Engineer: Which surface does this nanobody cover on its target, a Rieske domain-containing protein from flowering plants?

The target sequence is: MQGDPTYLVVENDKTLATYGINAVCTHLGCVVPWNKAENKFLCPCHGSQYNYQGKVVRGPAPLSLALAHADIDEGKVIFVPWAETDFRTGDAPWWS

The starting nanobody is: EVQLVESGGGLVEAGGSLRLSCVASGLTSDTPFMAWFRQVPGQEREFVSHIRWSDGSTYYADSVKGRFTISRDNAKNAMYLQMNELKPDDTAVYYCAALRLVAILPDGEIYILFWGQGTQVTVSS

Co-folded model of the target and the binder:
């Protein structure tokens, strides 16, 4: 997470206020931009797709984008690896 | 595309001063904050200060309050960090950072965080 391109997601009316999504594709490491037309992260290298939370929805990428806790309010901006259950899949985080 | 370029780092004796600059290109009205972070090798990046772009309000980490001043020049798309009374503990690579709005969705908002390349500040005793 340090130095990697990171997206920050602020969800409306959820208990999860803000989290980070590592933008590095889990296939072969391309940086994945947001695609406005598809409302998805769409990897330009091999066509992997991730929803707005970074969950993989189309391969060849085998795994969802890594999550981080992100605290960007008044005191600090900190990225701490997400070690809890991956709320997108129900599984343990593959990155921890 | 947003690009951030830091300058002004260097070697200075304890008690001295430096002024860091960050010049941004590609900034849009979507940028809510610009910030300074610093990093010592082997440690996580530490927040130093930020400035809200809309109203110019400022925030400082406790370790730098009273010694560092963040400011901006909207005409030049530039942000500055005036660092006074420098201590050896202030030695680090200093990074400029900016948030940009990427998407507004029914379920939430997405931002991307941009980083500059960093500028080294070394404070000798």
């Amino acid at each position: 997470m340090q130095g990697d391109p990171t997206y920050l997601v602020v969800e409306n009316d959820k208990t999860l206020a803000t989290y980070g999504i590592n933008a590095v594709c889990t296939h072969l490491g391309c940086v994945v931009p947001w695609n406005k037309a598809e409302n998805k992260f769409l990897c330009p290298c091999h066509g992997s797709q991730y929803n707005y939370q970074g969950k993989v929805v189309r391969g060849p990428a085998p795994l969802s984008l890594a999550l981080a806790h992100a605290d960007i309010d008044e005191g600090k901006v900190i990225f701490v690896p997400w070690a809890e259950t991956d709320f997108r899949t129900g599984d343990a985080p593959w990155w921890s | 595309e947003v690009q951030l370029v830091e300058s002004g780092g260097g070697l200075v004796e304890a008690g001295g001063s430096l002024r860091l600059s960050c010049v941004a290109s590609g900034l849009t009205s979507d940028t809510p904050f610009m910030a300074w972070f610093r990093q010592v090798p082997g440690q996580e990046r530490e927040f130093v200060s930020h400035i809200r772009w809309s109203d110019g309000s400022t925030y400082y980490a406790d370790s730098v309050k009273g010694r560092f001043t963040i400011s901006r020049d909207n005409a030049k798309n530039a942000m500055y960090l005036q660092m006074n009374e420098l201590k050896p503990d202030d030695t680090a690579v200093y990074y400029c950072a900016a948030l940009r709005l990427v998407a507004i969705l029914p379920d939430g908002e997405i931002y991307i965080l941009f980083w500059g390349q960093g500028t080294q500040v070394t404070v000798s005793s």

Analyst: It covers the target strand from T6 to E11, an aromatic patch of Y7, W34, F41 and Y52, and the stretch from I72 to F79, including acidic D73 and E74. The binder's CDR3 pairs with the strand through backbone hydrogen bonds and lays side chains on the aromatics, while framework and CDR2 residues meet the last stretch. Numbering is sequential along each chain, without an antibody scheme. All structures and outcomes here come from computer prediction, not laboratory measurement.

Engineer: What happens with Y59R in the binder's CDR2, plus E109V and I110K in CDR3?

Analyst: Predicted affinity is far lower, so the start remains the running best. The design cannot be placed reliably on the target, leaving its contacts unknown. Binder I110 originally nestles against target Y7, W34, F41 and Y52. A charged lysine would plausibly suit that greasy patch badly, but this design cannot separate the three changes.

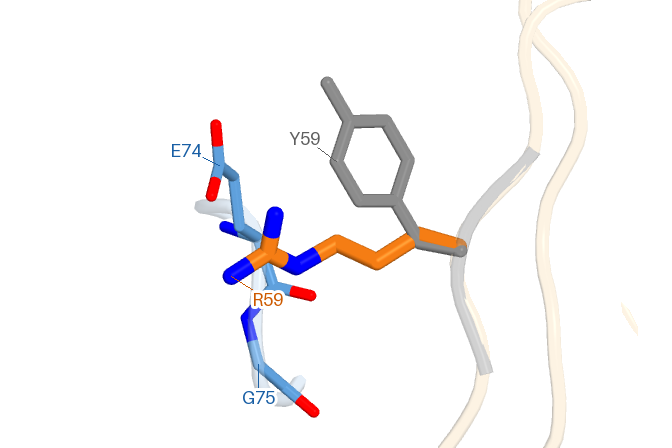
Y59R is overlaid on the earlier design's pose near target E74 and G75, with the old side chain gray, the new one orange and target residues blue. Here and below, any dashes link polar atoms that lie close in one sampled model; the text counts only contacts that most of the models share.

Engineer: And Y59R alone?

Analyst: It is predicted to be harmless, though no help, and is not kept. The tyrosine rests against target E74, whereas arginine only grazes D73 and E74 despite its complementary charge. This turns suspicion for the previous loss toward CDR3.

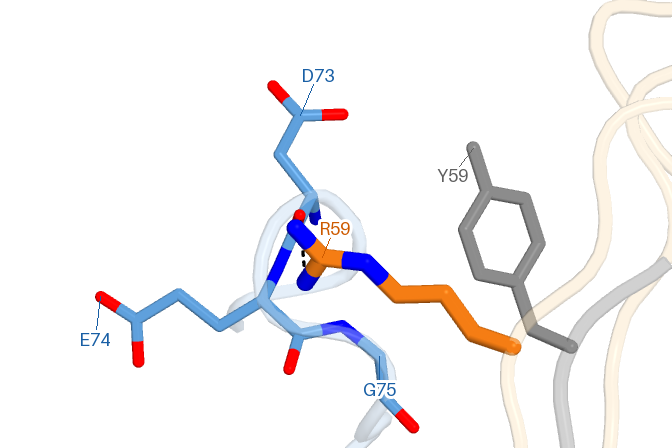
Y59R is shown with target D73, E74 and G75.

Engineer: How about D107Q with E109V, both in CDR3?

Analyst: That design is a better predicted binder and becomes the running best. The contacts do not explain it: binder 107 still bonds to the backbone of target N12 and touches target Y52, and binder 109 still pairs with target V10. Removing negative charge near target E11 and D13 may help, though neither change is isolated. I110K now looks the likeliest cause of the first loss.

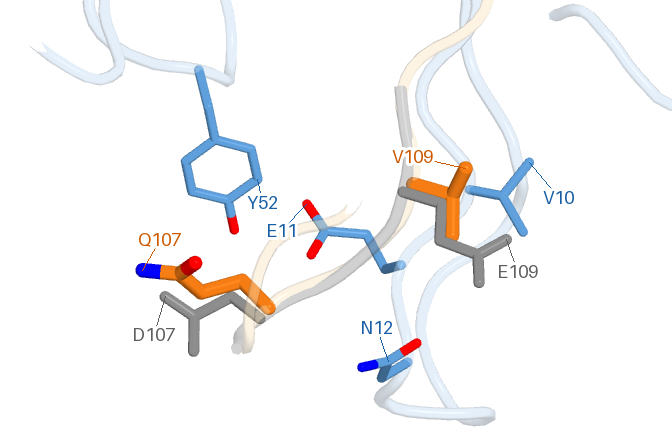
D107Q and E109V appear beside target V10, E11, N12 and Y52.

Engineer: What do R52Y in the binder's CDR2 and V102T and I112M in CDR3 do?

Analyst: Together they are predicted to boost binding, and all carry forward. Binder 52 has no lasting contact before or after, and T102 keeps valine's contacts with target Y7 and W34. The longer M112 reaches target P5 as well as Y7, and binder F33 gains target I72. Broader nonpolar contact may be the reason, but no single change can take the credit.

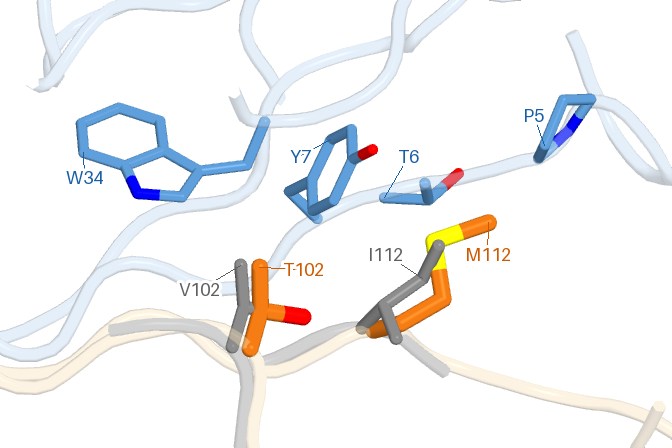
V102T and I112M are shown with target P5, T6, Y7 and W34.

Engineer: What if that threonine becomes aspartate, T102D?

Analyst: Predicted affinity is about the same, and threonine stays. Aspartate only brushes target Y7 and W34, where threonine sits against them, so close packing from this position seems dispensable.

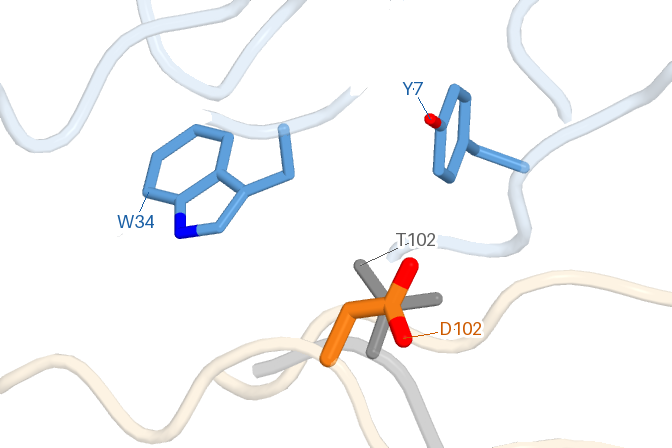
T102D appears next to target Y7 and W34.

Engineer: How does the design with P32K and F33L in CDR1, plus the reversal M112I, fare?

Analyst: Its predicted affinity is higher, making it the running best. Where proline had no stable contact, K32 forms a salt bridge with target D73. L33 keeps target I72 but gives up V77, and I112 retains target P5 and Y7. Binder F37 gains target I72, binder H50 meets target E74, and binder Y52 hydrogen-bonds to target D73, while T102 leaves target Y7. A closer fit around the acidic stretch probably drives the gain, and methionine appears unnecessary.

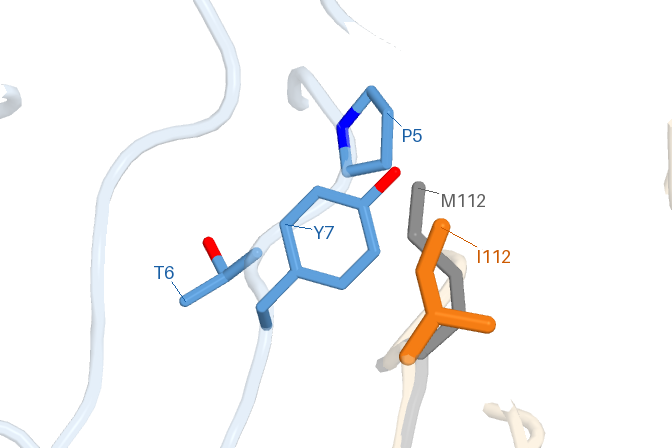
M112I is drawn with target P5, T6 and Y7.

Engineer: What does L99G in CDR3 do?

Analyst: It is predicted to diminish binding sharply, so leucine stays. L99 lies against target I72, and glycine has no side chain to offer. Binder L33 and F37 lose I72 too, and the K32 salt bridge disappears, although binder H50 gains target G75. The leucine seems to hold a hydrophobic cluster together around I72.

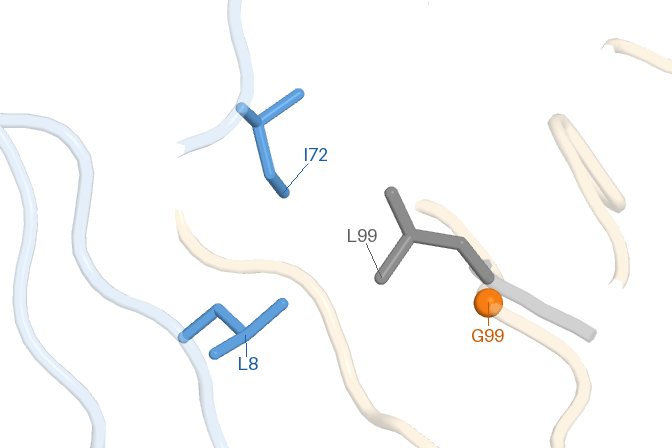
L99G is shown near target L8 and I72.

Engineer: And T102R, in the same loop?

Analyst: This is a poorer predicted binder and is set aside. Arginine still touches target W34, but binder F47 loses target G75 and binder I110 loses target F41. Since the small aspartate is tolerated here, arginine's length or positive charge may disturb how the binder sits.

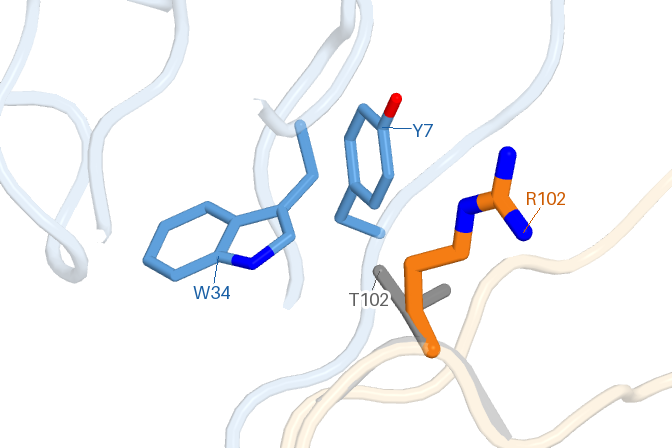
T102R is drawn beside target Y7 and W34.

Engineer: What about Y59L in CDR2 with L99S and L113Q in CDR3?

Analyst: Predicted affinity is much lower, and none is kept. No trustworthy bound arrangement emerges. In the running best, Y59 touches target E74, L99 touches target I72, and L113 rests on target F79 while pairing with the backbone of target T6. Making both leucines polar probably costs hydrophobic packing. That agrees with L99G, but the share of each change is unknown.

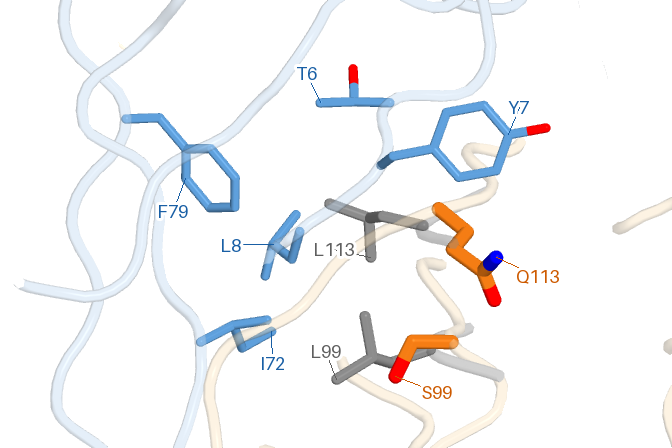
L113Q and L99S are overlaid on the earlier design's pose with target T6, Y7, L8, I72 and F79.

Engineer: How does P106F in CDR3 turn out?

Analyst: It is predicted to be harmful, so proline remains. Both residues make a backbone hydrogen bond to target N12, and the contacts offer no explanation. Proline's rigid ring may help shape the loop.

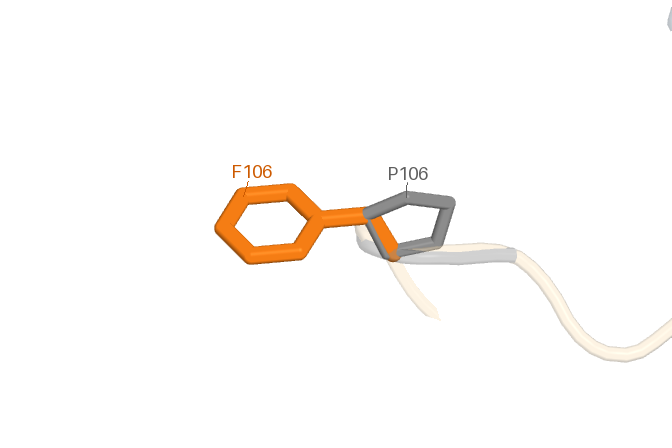
P106F is shown with no target residue close enough to draw.

Engineer: What follows from V109A, I110R and Y111K together in CDR3?

Analyst: The design is a far poorer predicted binder and is dropped. Its position on the target is too uncertain to give contacts. Beforehand, V109 and Y111 pair with the backbone of target V10 and L8, Y111 leans on V10, and I110 fills the aromatic patch. Both designs that put a positive charge at 110 fare badly, suggesting a need for a hydrophobic residue, though neither isolates it.

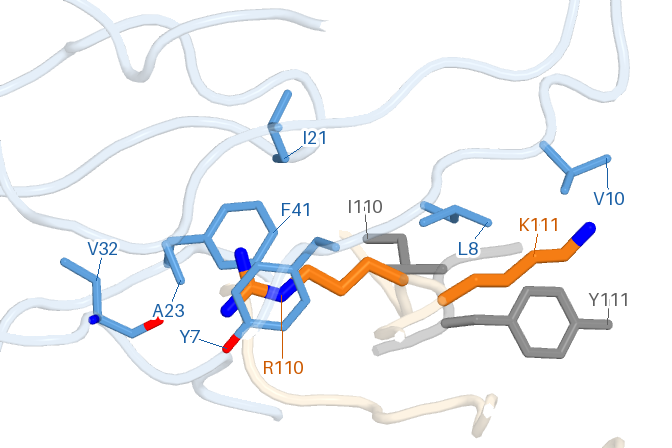
I110R and Y111K are overlaid on the earlier design's pose near target Y7, L8, V10 and F41.

Engineer: What about restoring the original glutamate with V109E?

Analyst: Predicted affinity falls steeply, and valine stays. The backbone bond to target V10 survives, yet binder K32 loses its salt bridge and binder L33 and F37 leave target I72. New contacts with target G3, G75 and K76 do not compensate. This isolates position 109 as important. Repulsion from nearby target acids is a plausible cause, though the local contacts do not show it.

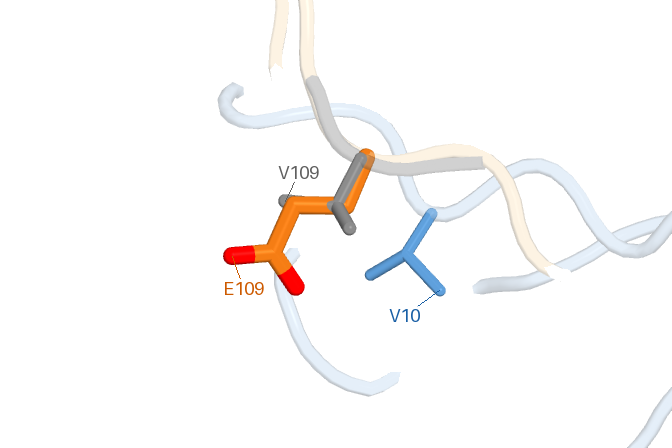
V109E appears beside target V10.

Engineer: And Y59K in CDR2 with Y111R and I112L in CDR3?

Analyst: The combination is predicted to diminish binding, so the running best stands. K59 gains a salt bridge with target E74, but binder H50 loses its contact with E74, and binder Y52 its bond to that residue's backbone. R111 keeps the pairing with target L8 but loses tyrosine's contact with target V10. L112 adds target T6 to P5 and Y7. The losses may outweigh the gains; a new salt bridge does not guarantee an improvement.

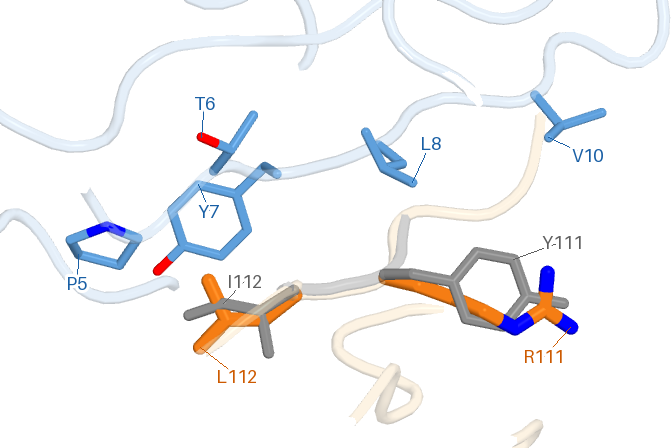
I112L and Y111R are shown with target P5, T6, Y7, L8 and V10.

Engineer: What does V109P do?

Analyst: It is predicted to be neutral and is not adopted. Proline keeps the backbone bond to target V10, presumably through its carbonyl since it has no amide hydrogen, and also presses against V10. Elsewhere there are trades: binder I110 gains target V9 but loses target F41 and Y52, and binder P106 loses its bond to target N12. Two compact, uncharged residues thus serve similarly where glutamate does not.

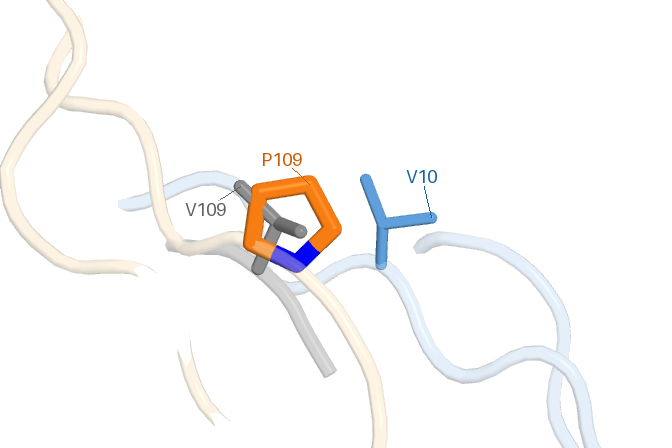
V109P is drawn with target V10.

Engineer: How about T102F and G108A, both in CDR3?

Analyst: Predicted affinity is lower, and neither is kept. F102 still meets target W34. Glycine 108 only skims target V10, E11 and N12, whereas alanine contacts target Y52, and binder I110 loses both that tyrosine and target F41. The added methyl may crowd I110 out, or bulk at 102 may be responsible, as T102R would suggest.

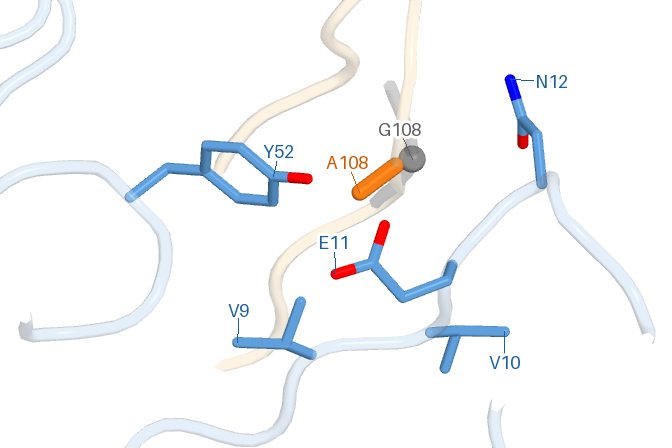
G108A appears among target V9, V10, E11, N12 and Y52.

Engineer: What is the effect of D30N in CDR1?

Analyst: It is predicted to be helpful and joins the running best. Neither residue holds a contact with the target. Binder H50 gains target I72 as binder L99 loses it, and binder W115 gains target G3. The effect seems indirect, perhaps from shedding negative charge against an acidic surface.

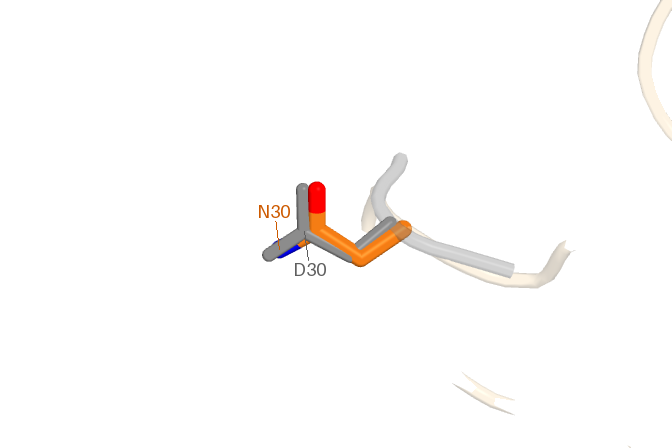
D30N is shown with no target residue within drawing distance.

Engineer: Which design is best overall?

Analyst: That one, a far better predicted binder than the start, with a confidently modelled interface. It carries D30N, P32K, F33L, R52Y, V102T, D107Q and E109V.

Its sequence is: EVQLVESGGGLVEAGGSLRLSCVASGLTSNTKLMAWFRQVPGQEREFVSHIYWSDGSTYYADSVKGRFTISRDNAKNAMYLQMNELKPDDTAVYYCAALRLTAILPQGVIYILFWGQGTQVTVSS

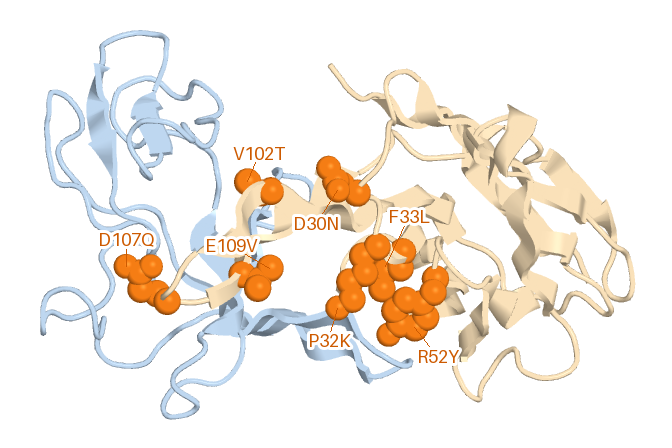
The whole final complex shows the target in pale blue and the binder in pale orange, with side chains that differ from the start as orange spheres.

Engineer: So what does this target want from a binder?

Analyst: The predictions favor a CDR3 whose backbone at 107, 109, 111 and 113 pairs with target N12, V10, L8 and T6. Hydrophobic side chains back this up: binder L105 and I110 on the aromatic patch, Y111 on target V10, L113 on target F79, and L99 near target L8 and I72. They also favor valine or proline at binder 109, proline at 106, a small residue at 102 and possibly glycine at 108.

Around target I72 to V77, they favor nonpolar packing from binder L33, F37 and F47, with hydrogen bonds from binder H50 and Y52. Salt bridges look less dependable, and even K32's is not among the final contacts. The clearest things to avoid are glutamate at 109 and loss of the leucine side chain at 99. Positive charge at 110 or 111 also looks unfavorable, though that evidence comes only from combined changes.